# Design review: a minibinder against a cytidine deaminase family protein

The target is a cytidine deaminase family protein from Gammaproteobacteria.

Target sequence: MTQNAWHFCFAKVYAKVLGTLAWRYVYEEGYKMFRELIELARAKLRVQEFSGKVSCGQVSAAIETASGQLFSGVCIDTSCSLGICAERNAIGTMVTEQEFKITKLVCIKGNEFIFPCGACQELLMQLHPENAELEILVNDNGSTLKLKELMPYWWGNT

Starting binder: SPLDAGLSPEEKRERREESARVDEQFRQRRIAILTEIVAAAERFLAMARGMLATARAAGDKEGERMSLEFVEMIQRNLAKYRALKAREEAA

Here is the predicted structure of the unmutated complex.
Amino acid sequence: MTQNAWHFCFAKVYAKVLGTLAWRYVYEEGYKMFRELIELARAKLRVQEFSGKVSCGQVSAAIETASGQLFSGVCIDTSCSLGICAERNAIGTMVTEQEFKITKLVCIKGNEFIFPCGACQELLMQLHPENAELEILVNDNGSTLKLKELMPYWWGNT
Amino acid sequence: SPLDAGLSPEEKRERREESARVDEQFRQRRIAILTEIVAAAERFLAMARGMLATARAAGDKEGERMSLEFVEMIQRNLAKYRALKAREEAA
């Protein structure tokens, strides 16, 4: 192998090894950044039933806004589709406080992190153009996705 | 009928203890990864220094230049990741 070939191989192997490890570090840091949201969402996760026709609390959501405020909500499930998703419940409180730009979202059902439903994804996208960049916690090991990754072909992209 | 969602002082303590335990587990994972990064960078630095010495002994000016650039780059990365590791260990 020539000297130039050795330098090329060295640079390529170095970039691959260090890049992979650096990415793993960033990945593990995600949980640290969501800890308060996880605690808030879990604190509100409590199933309740009313009248035999209404239940709530099977899903809990927490959001952090760009100003650093936290909002939470639980789902309400009804007959005849009069309910509200946990995320939209949290968003309702958020917009009442005149906050529209979201940076982080957590949705929990039982012991699992779940994605927001399509209706909630649509609302988030419409609320503020920067919400496409909000991060959603997707599993116990701190993995995140951006909202735009769930809606890559959103009709509002022009 | 609404259910009382109040947590006892014991239940609040247990929740805080569980959260702290999970935080510590993730901190240890980050330290382990940073240890791997530092160890890998140290191995690459040793190789880059060997390449530099070989280029100098051969009078290879282009090889010397490229090898020195690698040494300097890896030293900057080592400083960065050692500082990150120290910060995580102190937390």

All structures and binding outcomes here are computed, and none is measured.

## The first helix and the target's helical face

Should D4K/A40R be adopted, the target is predicted to be held more weakly. Binder Asp4 lies in a loop with no lasting contact, while Ala40, on the first helix, grazes target Val17, Leu18 and Leu21. The mutant cannot be placed reliably. A charged arginine may suit that nonpolar patch poorly, though the replacements are not separated. The starting design remains the incumbent.

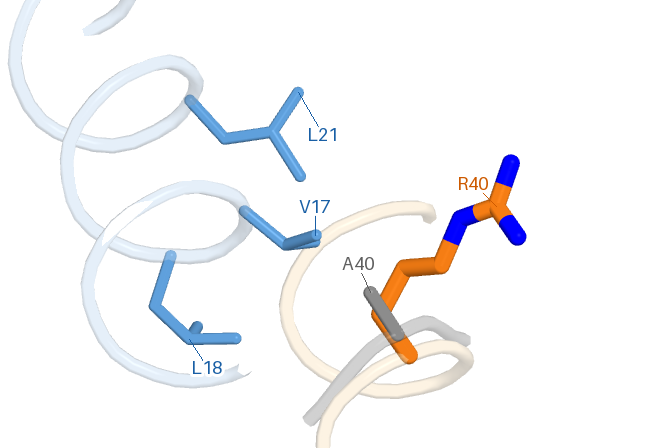
A40R beside target Val17, Leu18 and Leu21, with the old side chain gray, the new one orange and target residues blue. Throughout, dashed lines are the polar contacts of just the one model drawn; a bond that most other predictions lack is treated as absent in the text.

Per the model, I33T probably leaves recognition of the target intact. Binder Ile33, on the first helix, rests against target Arg24, Tyr25 and Glu28. Threonine still packs against Arg24 and Tyr25 and hydrogen-bonds to Arg24 and Glu28, perhaps offsetting its smaller nonpolar surface. The incumbent stays.

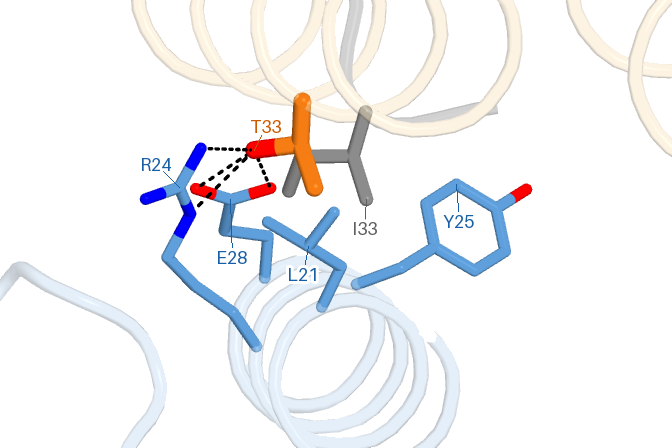
I33T with target Leu21, Arg24, Tyr25 and Glu28.

Checked in silico, L34M/E88Q looks like a downgrade and is dropped. Both binder positions originally meet target Tyr25: Leu34 packs against it from the first helix, and Glu88 hydrogen-bonds to it from the second. Glutamine should ease any repulsion from target Glu29, but the mutant yields no dependable pose, so the cause stays open.

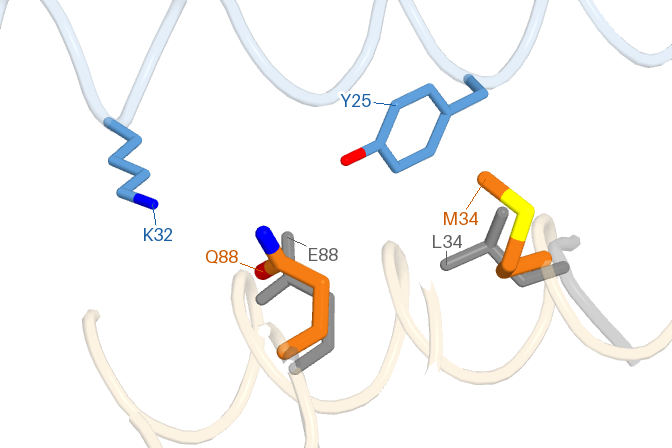
L34M/E88Q overlaid on the earlier design's pose, with target Tyr25 and Lys32.

Mutant F44V brings a predicted loss of affinity. From the first helix, binder Phe44 spans target Phe10, Val13, Tyr14, Val17 and Leu18. With valine, the complex is too uncertain to interpret, but a short, branched side chain probably cannot cover so broad a hydrophobic surface. Phenylalanine stays.

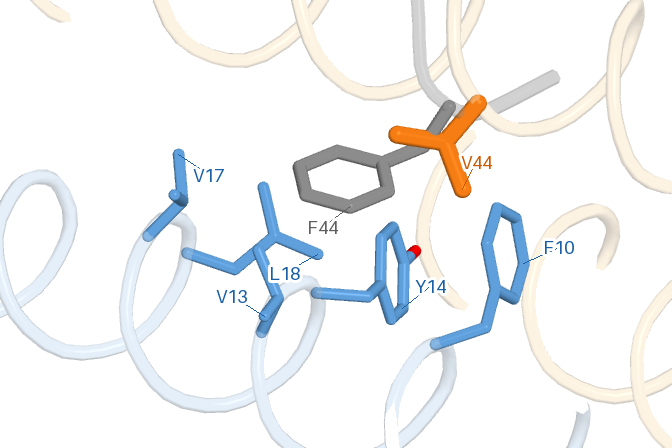
F44V with target Phe10, Val13, Tyr14, Val17 and Leu18.

## The aromatic patches and the N-terminal loop

As for G50R/F70M, the modelled binder ends up binding about as well as before. Position 50, on the first helix, has no persistent contact as either residue. On the second helix, Met70 keeps phenylalanine's packing against target His7 and Phe10 but loses Ala11, suggesting that a long, flexible nonpolar chain can stand in for the ring. Neither replacement is kept.

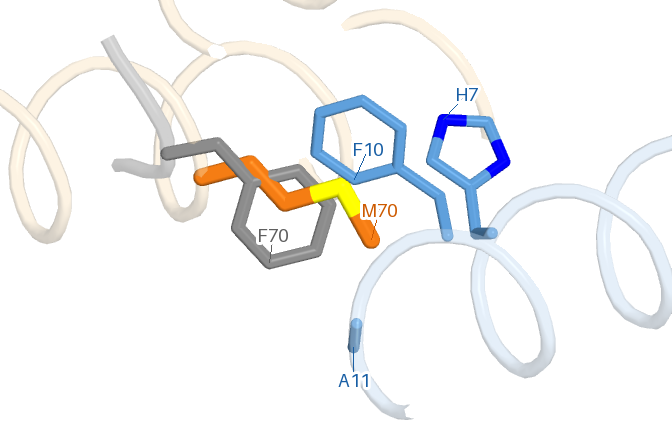
F70M with target His7, Phe10 and Ala11.

With F26M/A40F adopted, the target is expected to be held more tightly. Both positions lie on the first helix. Where alanine hardly reached, binder Phe40 lies against target Tyr14, Val17, Leu18 and Leu21, although binder Phe44 gives up Val17 and Leu18. Binder Met26 retains target Tyr31 and adds Lys32 and Arg35. Either replacement could help by burying more nonpolar surface, and both enter the new incumbent.

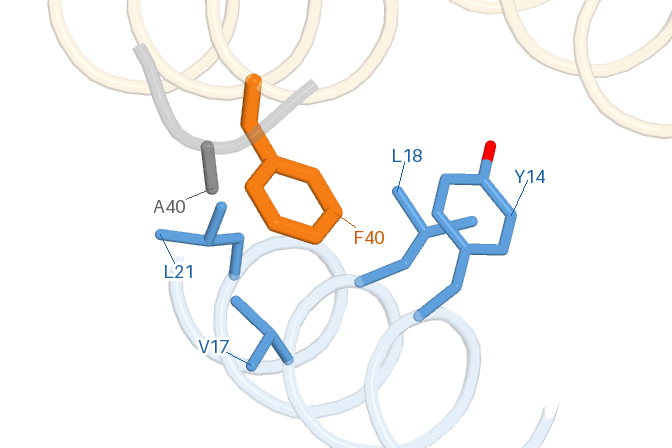
A40F with target Tyr14, Val17, Leu18 and Leu21.

According to the model, L3F/S19T/L84A/E88Q probably impairs recognition. In the binder's loop, Leu3 sits against target Glu36, Glu39 and Leu40, whereas Phe3 finds no stable partner. On the first helix, Thr19 trades serine's hydrogen bond to target Arg35 for packing against Glu39. On the second, position 84 only brushes target Tyr25 either way, and Gln88 hydrogen-bonds to target Glu29 instead of Tyr25. The lost loop contact is one possible cause among several. The incumbent stands.

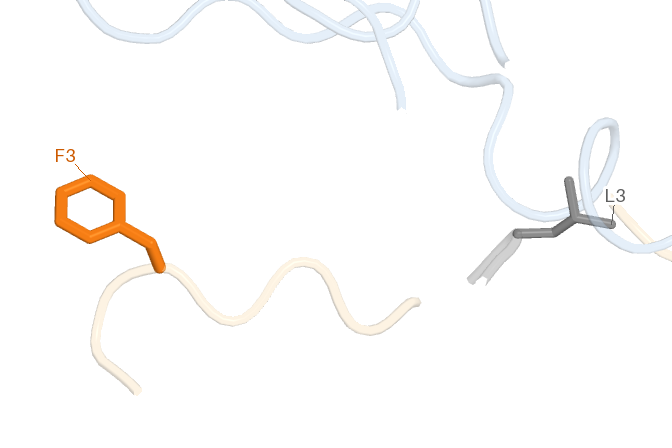
L3F with the old binder overlaid on the new pose and no target residue near enough to draw.

## The second helix along target His7 and Tyr14

In silico, I74P looks like a wash. Binder Ile74 packs against target Phe10 and Tyr14, while proline merely skims Tyr14, and some first-helix packing also disappears. Proline usually strains a helix, and the contacts do not explain why it is tolerated. It is not carried forward.

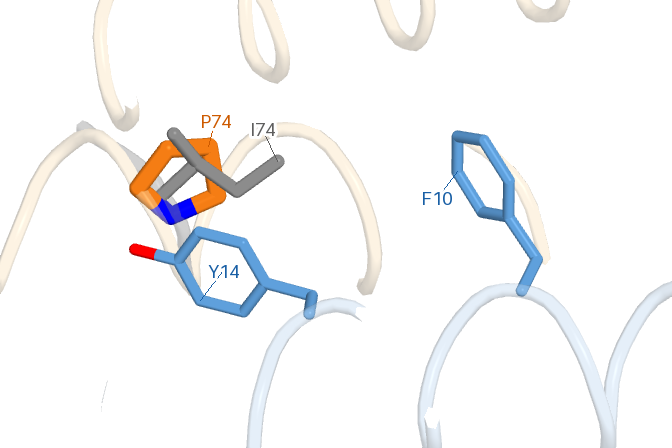
I74P with target Phe10 and Tyr14.

Mutant M66Y/N77I lowers predicted affinity and is set aside. On the second helix, Tyr66 keeps methionine's contact with target His7 and adds Asn4. Binder Ile77 still meets target Tyr14 and Leu18 but cannot make asparagine's hydrogen bond to Tyr14. Binder Gly63 also loses its backbone hydrogen bond to target His7. The missing polar group at 77 may matter, but its effect is not isolated.

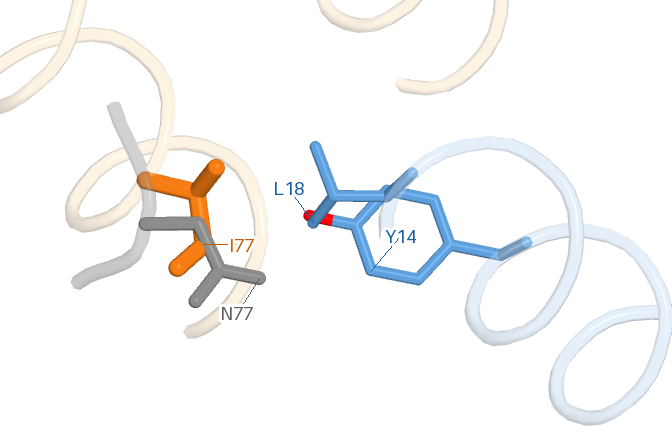
N77I with target Tyr14 and Leu18.

As for G63I, predicted binding ends up about where it was. At this second-helix position, glycine's backbone hydrogen bond to target His7 gives way to packing against target Gln3 and His7. The exchange appears even, and the incumbent keeps glycine.

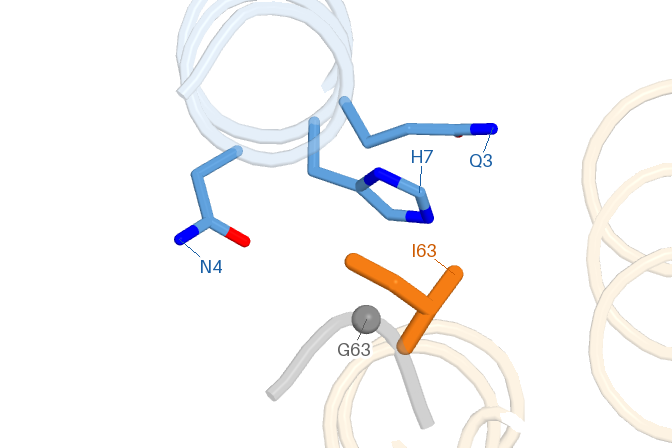
G63I with target Gln3, Asn4 and His7.

Should G63Y be adopted instead, the target is predicted to be held about equally tightly. Tyrosine leans on target Gln3, while the hydrogen bonds from binder Gly63 and Ser67 to target His7 vanish, along with some first-helix packing. Those bonds therefore seem dispensable or readily offset. The incumbent is unchanged.

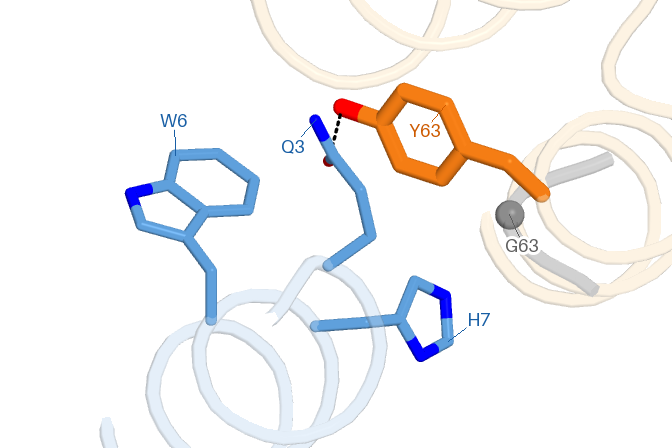
G63Y with target Gln3, Trp6 and His7.

## The charged stretch around target Glu28 and the neighboring hydrophobic face

Per the model, R30L probably enhances recognition of the target. Binder Arg30, on the first helix, lies against target Tyr25, Glu28 and Lys32, with its positive charge near that of Lys32. Leucine keeps this packing and adds target Glu29. Nearby, binder Leu84 settles against target Tyr25 as binder Glu88 loses its hydrogen bond there. Relieved repulsion and better packing are plausible reasons, and Leu30 joins the incumbent.

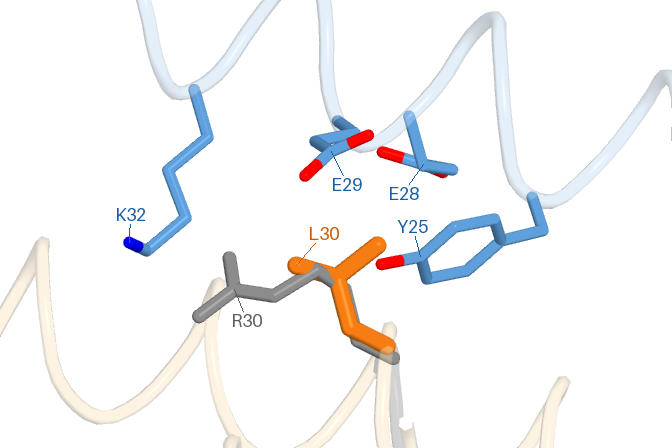
R30L with target Tyr25, Glu28, Glu29 and Lys32.

Checked computationally, L3A/E36I/F44M/A48V looks like a step down. In the binder's loop, Ala3 loses leucine's contacts, and Pro2 leaves target Leu40 and Leu70. On the first helix, Ile36 keeps target Leu21 but forfeits the salt bridge to Arg24. Binder Met44 retains target Phe10 and Tyr14 but not Val13, and binder Val48 meets Phe10 as alanine did. Any of these losses could contribute, and no replacement is retained.

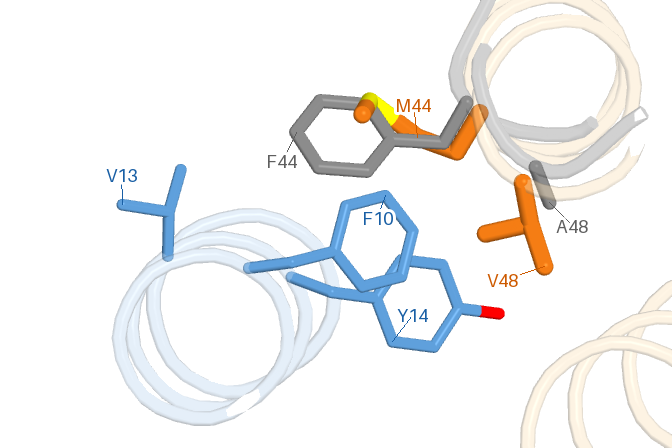
F44M/A48V with target Phe10, Val13 and Tyr14.

Mutant V22K/I33T/N77H/L84K brings a predicted gain in affinity and becomes the incumbent. On the first helix, Lys22 keeps valine's contact with target Arg35, despite their like charges, and adds a salt bridge to target Glu39. Binder Thr33 again hydrogen-bonds to target Arg24 and Glu28, while binder Arg29 loses its salt bridge to Glu28. On the second helix, His77 preserves the hydrogen bond to target Tyr14 and packs against Tyr14 and Leu18. Binder Lys84 rests on target Tyr25 as leucine did. Since I33T alone made little difference earlier, the gain probably involves the other replacements or their combination.

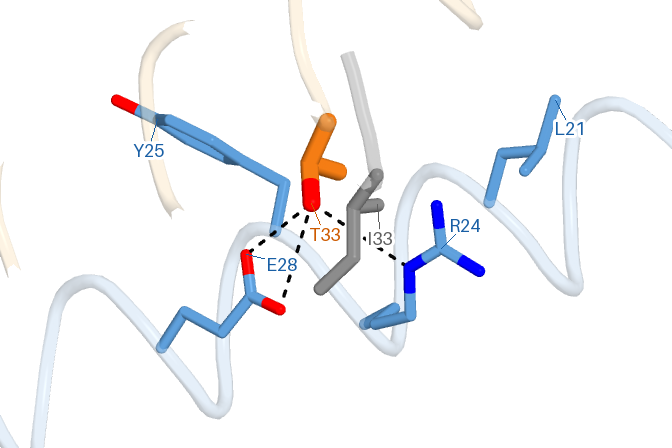
I33T beside target Leu21, Arg24, Tyr25 and Glu28.

As for G63S/E72Q, the binder is computed to bind about as well as before. Both positions are on the second helix. Ser63 loses glycine's backbone hydrogen bond and only grazes target Gln3 and His7, while position 72 makes no lasting contact either way. Binder Arg29 regains its salt bridge to target Glu28, with no evident net benefit. The incumbent stays.

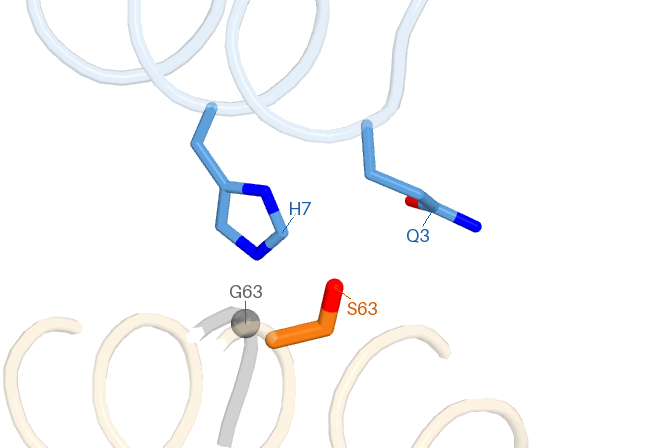
G63S with target Gln3 and His7.

Should F70A be adopted, the target is expected to be held more weakly. Binder Phe70 covers target His7, Phe10 and Ala11, whereas alanine scarcely reaches Phe10. Given the earlier tolerance of methionine, this position seems to need nonpolar bulk more than an aromatic ring. Phenylalanine is retained.

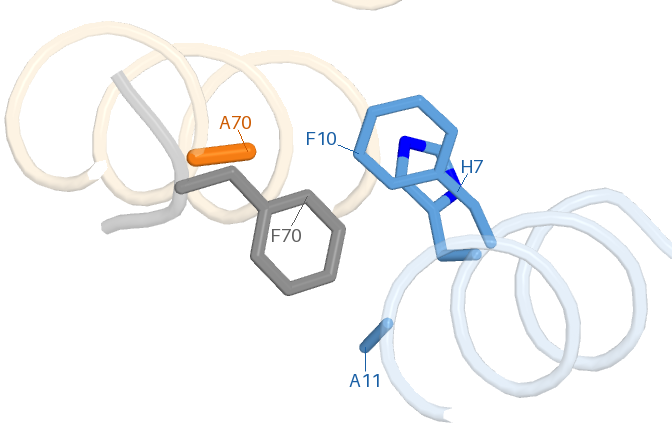
F70A with target His7, Phe10 and Ala11.

Per the model, T33D/M73F probably impairs recognition severely. Binder Asp33 gains a salt bridge to target Arg24, but loses threonine's hydrogen bonds and packing and puts a negative charge beside target Glu28. On the second helix, Phe73 meets target Tyr14 as methionine did, and binder Glu88 now lies near the like-charged target Glu29. Repulsion is a plausible cause, although the rigid ring at 73 cannot be excluded. Neither replacement is kept.

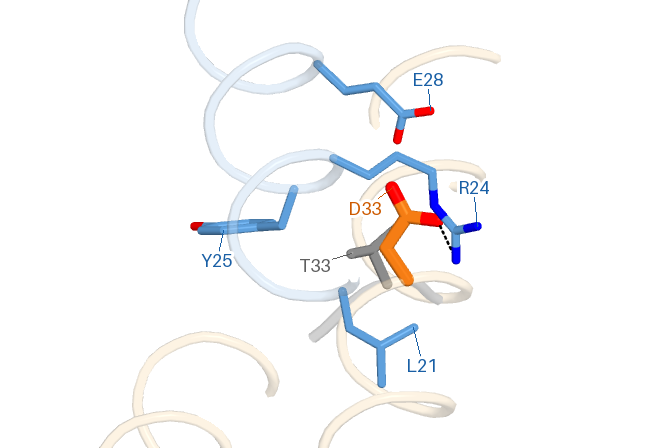
T33D with target Leu21, Arg24, Tyr25 and Glu28.

## The whole interface

The best design carries V22K/F26M/R30L/I33T/A40F/N77H/L84K. It is predicted to bind far better than the starting binder, with a confidently modelled interface.

Final binder: SPLDAGLSPEEKRERREESARKDEQMRQRLIATLTEIVAFAERFLAMARGMLATARAAGDKEGERMSLEFVEMIQRHLAKYRAKKAREEAA

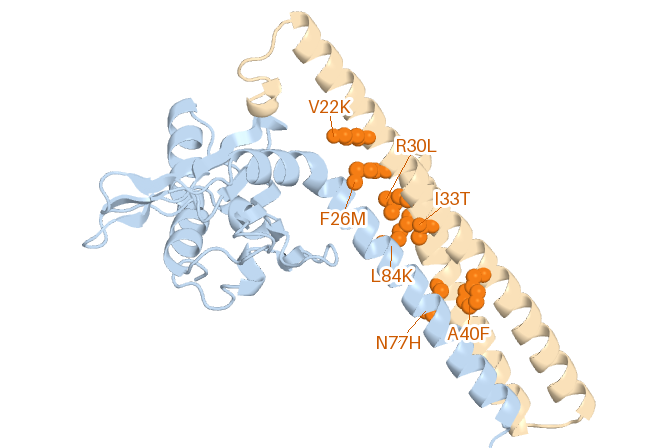
The final complex, with the target pale blue, the binder pale orange and side chains that differ from the start as orange spheres.

The predictions favor large nonpolar side chains over the target's face from Phe10 to Leu21. Binder Phe44 and Phe70 have the most direct support, while Phe40 is favored together with Met26. Along the target's charged stretch, they favor uncharged packing from binder Leu30 and accept isoleucine or threonine at 33.

Evidence from combined replacements also points toward binder Leu3 in the loop, a hydrogen-bonding side chain at 77, and salt bridges from binder Lys22 and Glu36 to target Glu39 and Arg24, respectively. Binder position 63 accepts varied side chains without apparent gain. The predictions argue against shrinking binder positions 44 or 70 and, less certainly, against arginine at 40 or aspartate at 33.